# Fitting a minibinder to a Saccharothrix LppA-like lipoprotein

The starting design is a 75-residue minibinder with a short strand and three helices, set against an LppA-like lipoprotein from Saccharothrix. All structures here are modeled, so every effect on binding is a prediction rather than a measurement.

Target: MLGVSLLIGLHAAWTEDDDPVPPTRAEAEAVLDETVRYARSGAYTLLCEAIADADATCRNLVESARQSGWAPTQDRPEVVGVRRSGLSTVLELRGTRTDGSTFTSDFAVVRDHRGLRGSTPIYWSGVTIVS

Starting design: QKPKELKFTKADLKAMQKGSAEFRELLKSNLSDEERKEFAKQFVKKTKLDNKIDIDDNFNVDQIFYAFERVRRSQ

Structure prediction before any mutation:
Amino acid sequence: MLGVSLLIGLHAAWTEDDDPVPPTRAEAEAVLDETVRYARSGAYTLLCEAIADADATCRNLVESARQSGWAPTQDRPEVVGVRRSGLSTVLELRGTRTDGSTFTSDFAVVRDHRGLRGSTPIYWSGVTIVS
Amino acid sequence: QKPKELKFTKADLKAMQKGSAEFRELLKSNLSDEERKEFAKQFVKKTKLDNKIDIDDNFNVDQIFYAFERVRRSQ
Repeated sequence: MLGVSLLIGLHAAWTEDDDPVPPTRAEAEAVLDETVRYARSGAYTLLCEAIADADATCRNLVESARQSGWAPTQDRPEVVGVRRSGLSTVLELRGTRTDGSTFTSDFAVVRDHRGLRGSTPIYWSGVTIVS
Repeated sequence: QKPKELKFTKADLKAMQKGSAEFRELLKSNLSDEERKEFAKQFVKKTKLDNKIDIDDNFNVDQIFYAFERVRRSQ
């Protein structure tokens, strides 16, 4: 455990010299595009495994939305804003559900050791973060 | 039929961030449905969101897990 002190010091130095940056807007939109592509093909299991950090939560919310009629259409939601939140790039989305109603939601994208990861498909969650 | 829409403010998110370290190990993917519901109830209570959120048998607890996921990503 004492060797951890040295690693912590090195980590702090790396953070100061090579501060991690959030994904670019283009990278975040690519993750959104991948999400939309999976949804259009009905590949919801692959969507959650490929994109989401919390696979079980993603699968449950997607299934619930589809079963309740709350699901968005398969059209790509409109990106109406982009913001930084810590190490995340957050796309602010607006779209339409299959019942004709409009939704707004966030889609947070991070970079980790496995690549770019998105939040659970935002238009399926029923959760809104108000600023 | 439709999921109940949940709205969280920045203050709510800050409260969730304060509690996130305490609940990190409870987010392991092998939680049973009963454990997930109990976690959601405890999380809402400890973060003082229980006056906003009423978790009953029909509540989709994965909305709470999603909110927690979003808080973790912003750290």

The binder's strand pairs with the target, L6 and F8 making backbone hydrogen bonds along target G126, T128 and V130. Its third helix lies alongside: D62 meets target N60 and L61, Y66 rests against target L61, T120, S125 and V127, and R70 and R72 form salt bridges with target D106 and D53, respectively.

## 1. L6I, F8L, R36W, Q63M

With L6I, F8L, R36W and Q63M, predicted binding is reduced. These alter both pairing residues of the strand, a peripheral site on the second helix, and the glutamine that bonds to the target's S125 backbone. The candidate cannot be placed reliably, leaving the cause unclear, and the starting sequence remains the working design.

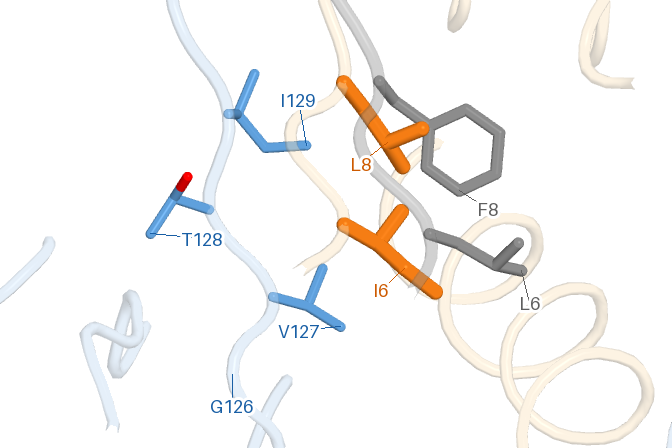
F8L and L6I, with old side chains in gray, new ones in orange, and target G126 to I129 in blue. Dashes in these pictures mark polar contacts in a single prediction; some don't hold up in repeat predictions, and the text doesn't count them.

## 2. E5N, L13V, F59L, F65M

Combining E5N, L13V, F59L and F65M greatly improves predicted binding. The binder shifts, and its loop residue 5 trades a hydrogen bond to target T128 for bonds to R97 and the T102 backbone. On the third helix, L59 settles against target A65 and W70, whereas phenylalanine had no lasting contact. Binder V13 and M65 only graze the surface, so positions 5 and 59 seem the likelier contributors. All four enter the working design.

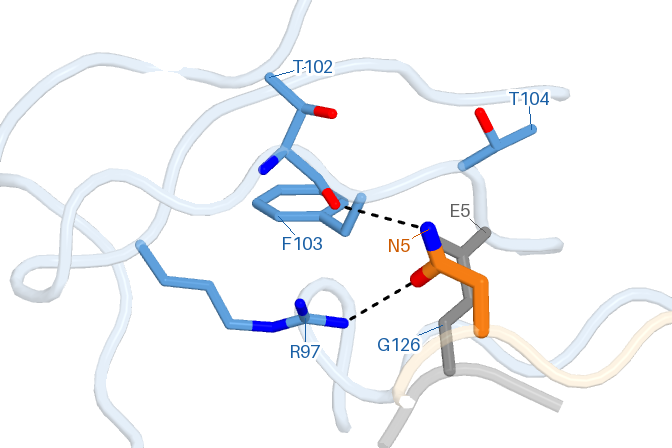
E5N near target R97 and T102, with the old binder laid onto the new pose.

## 3. K10Y, N58F, L59N, R70V

K10Y, N58F, L59N and R70V together reduce predicted binding sharply. V70 still touches target T120 and I129 but cannot form the salt bridge to D106, while polar N59 gives up leucine's packing against target A65 and W70. Either loss could matter. Y10 moves from target V130 to I129 and S131, and F58 stays marginal.

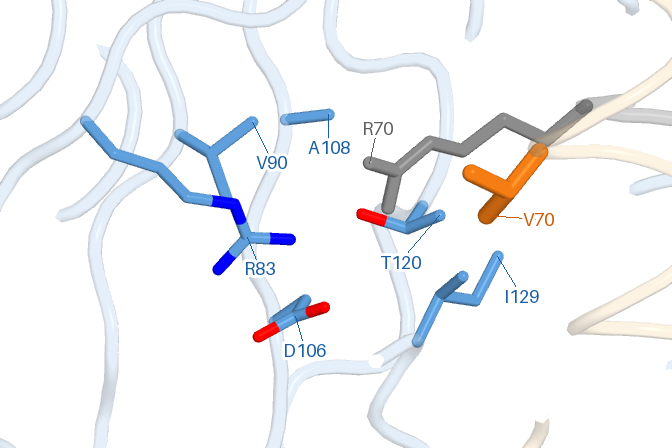
R70V among target R83, D106, A108, T120 and I129.

## 4. L6M, F8Y, M65G, R70F

This candidate carries L6M, F8Y, M65G and R70F, and its predicted binding is greatly reduced. The binder sits differently: its strand pairing is gone, and F70 lies against target L61, A65, I122 and S125 instead of pairing with D106. Glycine may also loosen the third helix.

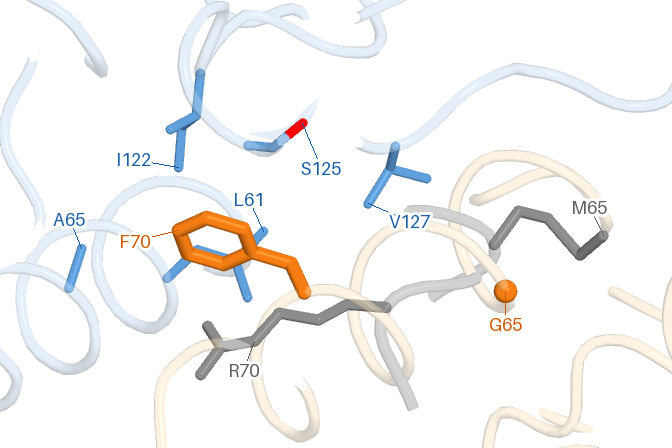
R70F and M65G with target L61, A65 and I122, the old binder overlaid on the new pose.

## 5. K7T, E34K, L59F, Y66D

After K7T, E34K, L59F and Y66D, predicted binding is reduced. Binder Y66 had packed broadly and hydrogen-bonded to the target backbone at T120 and I122. In a shifted pose, aspartate keeps only target L61 and T120, and a short, charged group probably suits this partly nonpolar site poorly. F59 retains contact with target W70, while T7 and K34 make little or no contact.

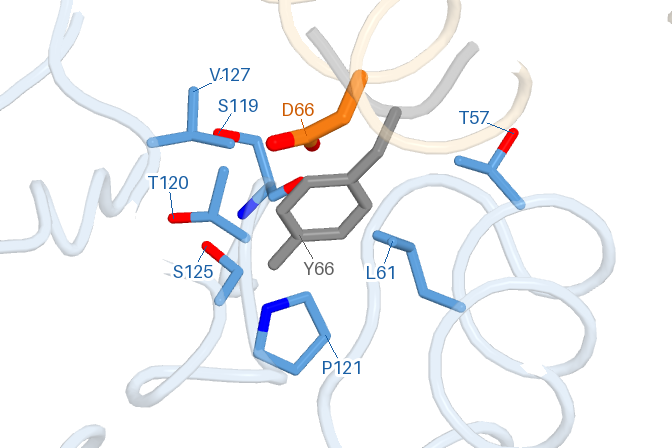
Y66D beside target L61, T120, P121 and V127.

## 6. A67L

A67L alone greatly reduces predicted binding. This third-helix alanine just brushes target V127 and I129, and with leucine no dependable complex emerges. The likely reading is that the helix lies too close to the target's strand to accept more bulk.

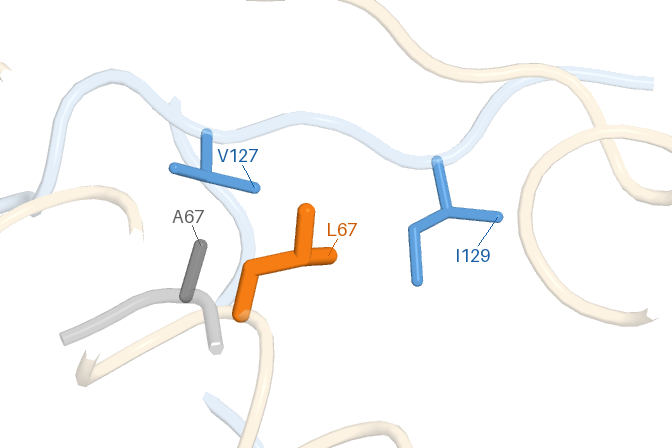
A67L facing target V127 and I129.

## 7. D62N

The single substitution D62N leaves predicted binding much reduced. Asparagine keeps the hydrogen bond to target S64 but loses the packing against N60, L61 and S64, and binder Y66 loses its bond to the target's T120 backbone. The side chains are similar in size, so the carboxylate's charge or bonding geometry probably helps seat the helix.

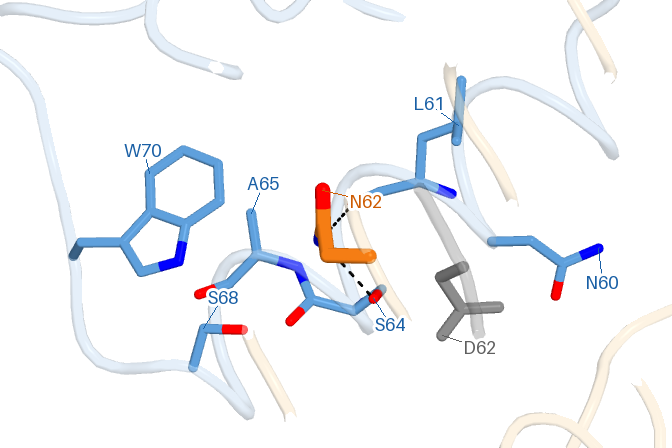
D62N against target N60, L61 and S64.

## 8. K10R, Y66F, E69L, R73K

With K10R, Y66F, E69L and R73K, predicted binding is strongly reduced. No reliable pose results, so the new contacts are unknown. Even the conservative changes remove something: F66 lacks tyrosine's hydrogen-bonding hydroxyl, and K73 lacks the guanidinium that paired with target D53.

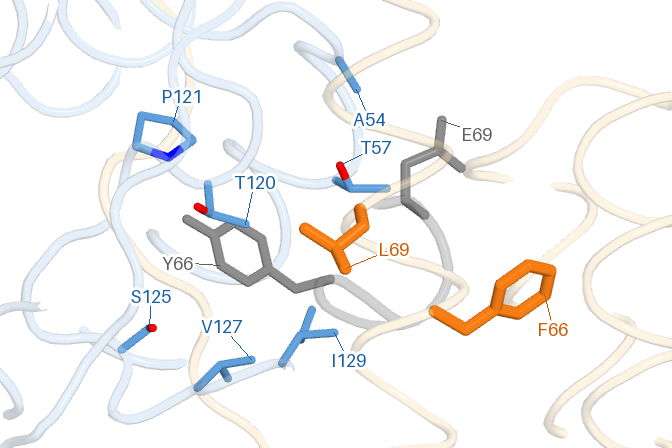
Y66F and E69L near target A54, T57 and T120, with the candidate laid onto the earlier pose.

## 9. L6S, V13A, M65Q, A67L

L6S, V13A, M65Q and A67L greatly reduce predicted binding. Placement is again uncertain. A67L had this effect alone and could account for it here, so we learn little about serine in the pairing strand or the other two changes.

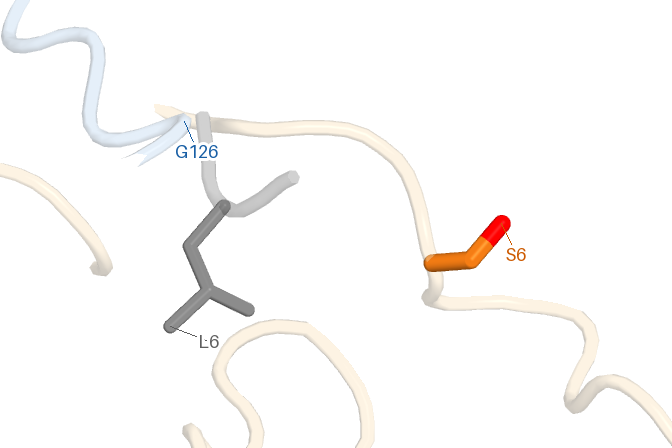
L6S beside target G126, with the candidate overlaid on the earlier pose.

## 10. N58Q

With N58Q alone, predicted binding is greatly improved. Glutamine adds a methylene near the start of the third helix, yet it only skims target S64, as asparagine did. Binder P3 regains its contact with target W70, but the contacts do not explain so large a gain. Q58 joins the working design.

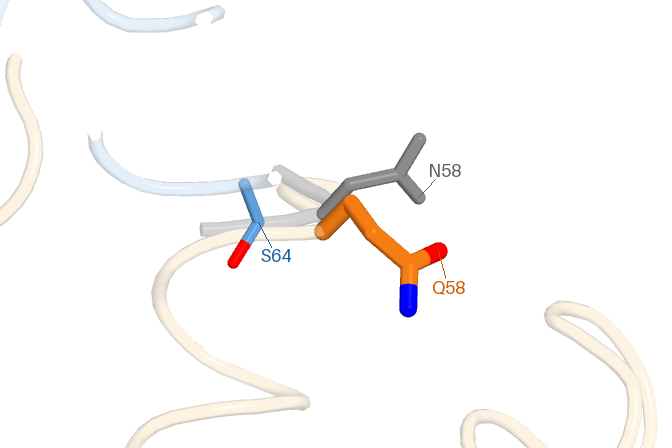
N58Q next to target S64.

## 11. S20L, E25K, Q42K, E69N

S20L, E25K, Q42K and E69N together improve predicted binding. Only position 69 engages the target steadily. Glutamate lay against target A54 and T57, whereas asparagine hydrogen-bonds to D53 and the S119 backbone, and binder R72 now forms a salt bridge with target D53. Removing a negative charge near that aspartate plausibly helps, although the other substitutions could act through the fold. All four are carried forward.

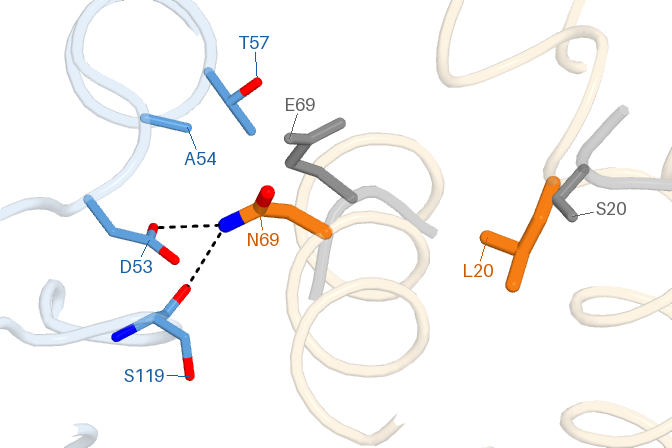
E69N and S20L, shown with target D53, A54, T57 and S119.

## 12. N5H, R36H, Y66R, A67E

For N5H, R36H, Y66R and A67E, predicted binding is greatly reduced. The model offers no trustworthy arrangement. Two long, charged side chains replace the well-packed tyrosine and the alanine against target I129, probably a poor fit, and the binder's N5 hydrogen bonds may also be lost.

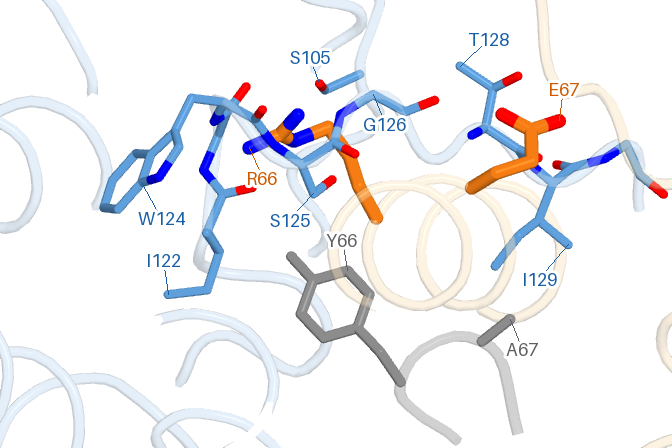
Y66R and A67E near target I122, S125 and I129, with the candidate placed in the earlier pose.

## 13. N5E

Restoring the original glutamate through N5E sharply reduces predicted binding. E5 forms a salt bridge with target R97 and bonds to the T104 backbone, but gives up T102 and G126. Farther away, binder N69 loses its bond to target S119, and binder R72 its bridge to target D53. Asparagine appears to position the whole binder better, despite glutamate's complementary charge.

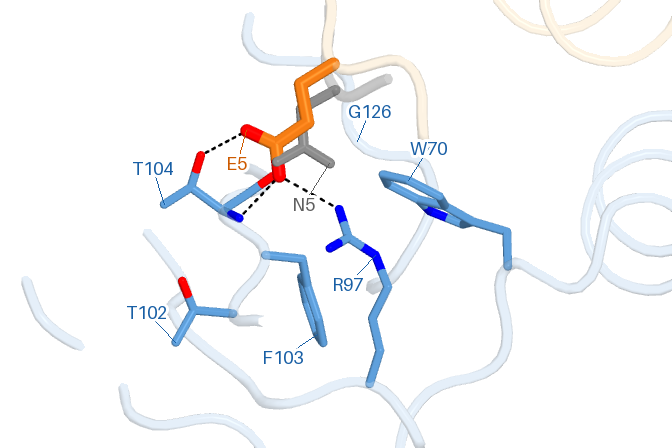
N5E among target R97, T102, T104 and G126.

## 14. P3D, L27I, L59F, Y66F

P3D, L27I, L59F and Y66F give reduced predicted binding. F66 preserves much of the ring packing but neither hydrogen bond to the target backbone, and D3 loses proline's contacts with target S68 and W70. F59 reaches target L61 and S64, while I27 stays peripheral. The missing hydroxyl is one suspect among several.

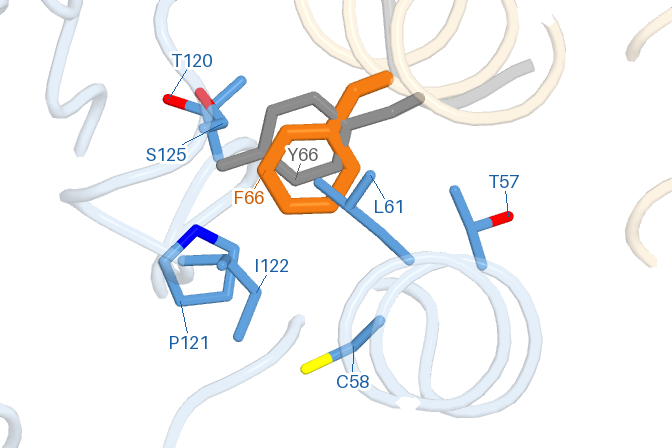
Y66F with target L61, T120, P121 and I122.

## 15. R36M, Q63K, Y66Q, R72W

When R36M, Q63K, Y66Q and R72W are combined, predicted binding is greatly reduced. Each removes an interaction: M36 leaves target N60, K63 drops the bond to target S125, and W72 cannot form the salt bridge with target D53. Q66 does bond to target S125, but lacks tyrosine's broad packing and its bonds to the backbone.

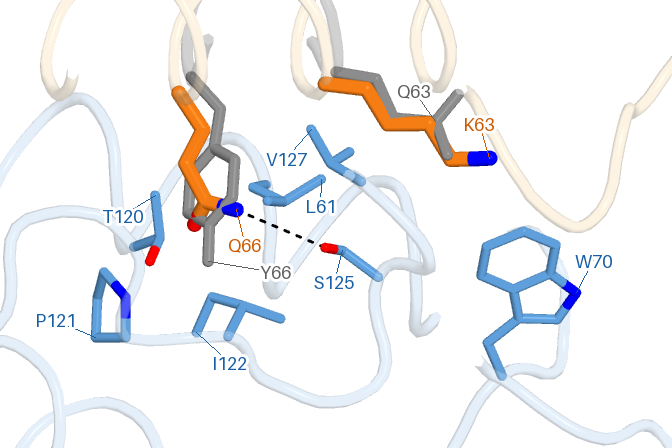
Y66Q and Q63K near target W70, T120, S125 and V127.

## 16. D57S, L59F, Y66F, R73K

The set D57S, L59F, Y66F and R73K strongly reduces predicted binding. F66 again lacks the bonds to the backbone, and K73 scarcely reaches target D53, where arginine bridged to both D53 and D112. Candidate 14 shares both phenylalanines and suffers less, which points toward R73K, though D57S and the other differences cloud the comparison.

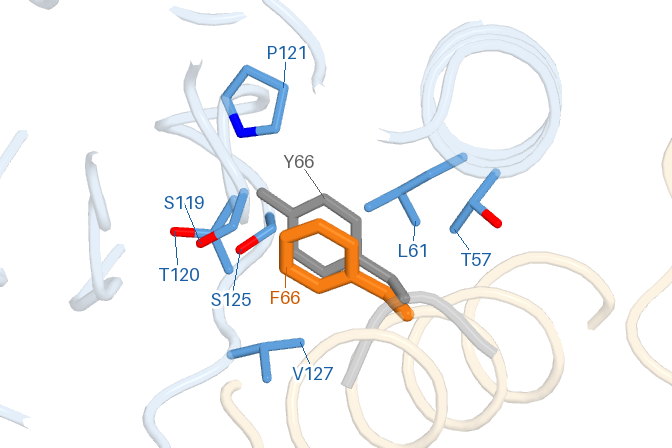
Y66F beside target T57, L61, T120 and S125.

## 17. P3N, K4V, F8K, D62Y

With P3N, K4V, F8K and D62Y, predicted binding is greatly reduced. There is no credible pose to inspect. Lysine is presumably a poor replacement for the ring lying on target V127 and I129, and tyrosine may be too large for the aspartate's place against the target helix.

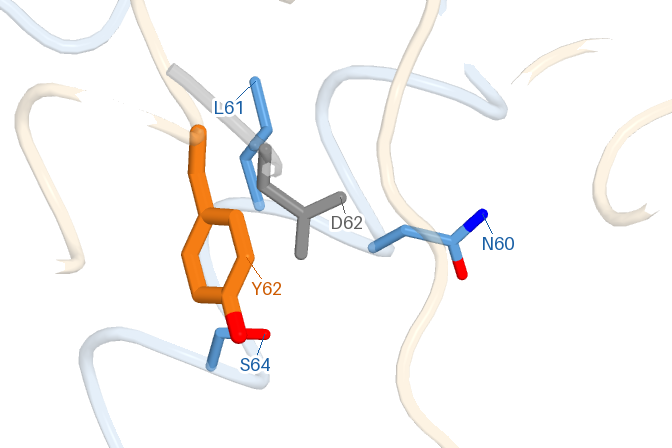
D62Y facing target N60, L61 and S64.

## The final design and what the target favors

Candidate 11 is the best overall, with a confidently modeled interface and predicted binding greatly improved over the start. It carries E5N, L13V, S20L, E25K, Q42K, N58Q, F59L, F65M and E69N.

Final design: QKPKNLKFTKADVKAMQKGLAEFRKLLKSNLSDEERKEFAKKFVKKTKLDNKIDIDDQLNVDQIMYAFNRVRRSQ

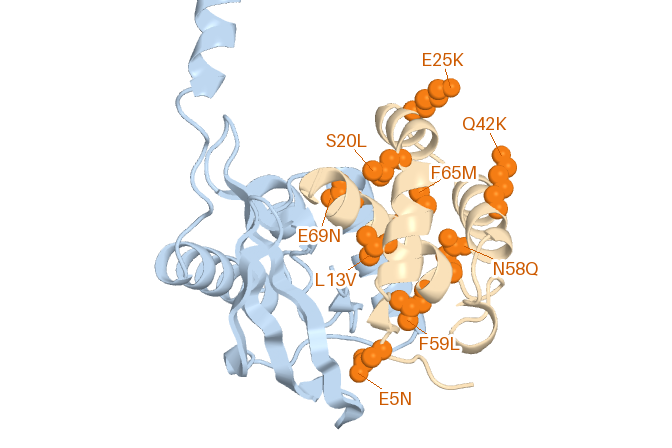
The final complex, with the target pale blue, the binder pale orange and side chains that differ from the start as orange spheres.

The predictions favor a binder whose L6 and F8 pair with the target's G126 to V130 stretch, with the third helix seated closely alongside. Single substitutions give the clearest preferences: asparagine over glutamate at binder position 5, glutamine over asparagine at 58, aspartate over asparagine at 62, and a small alanine over leucine at 67.

Grouped substitutions suggest the rest, less firmly. Binder position 66 favors tyrosine, whose ring packs while its hydroxyl reaches the target backbone. Leucine suits position 59 against target W70, a neutral amide suits 69 near target D53, and arginines at 70, 72 and 73 complement the target's aspartates. The changes to avoid are added bulk at 67, charge at 8 or 66, and seemingly conservative swaps that remove a well-placed hydroxyl, carboxylate or guanidinium.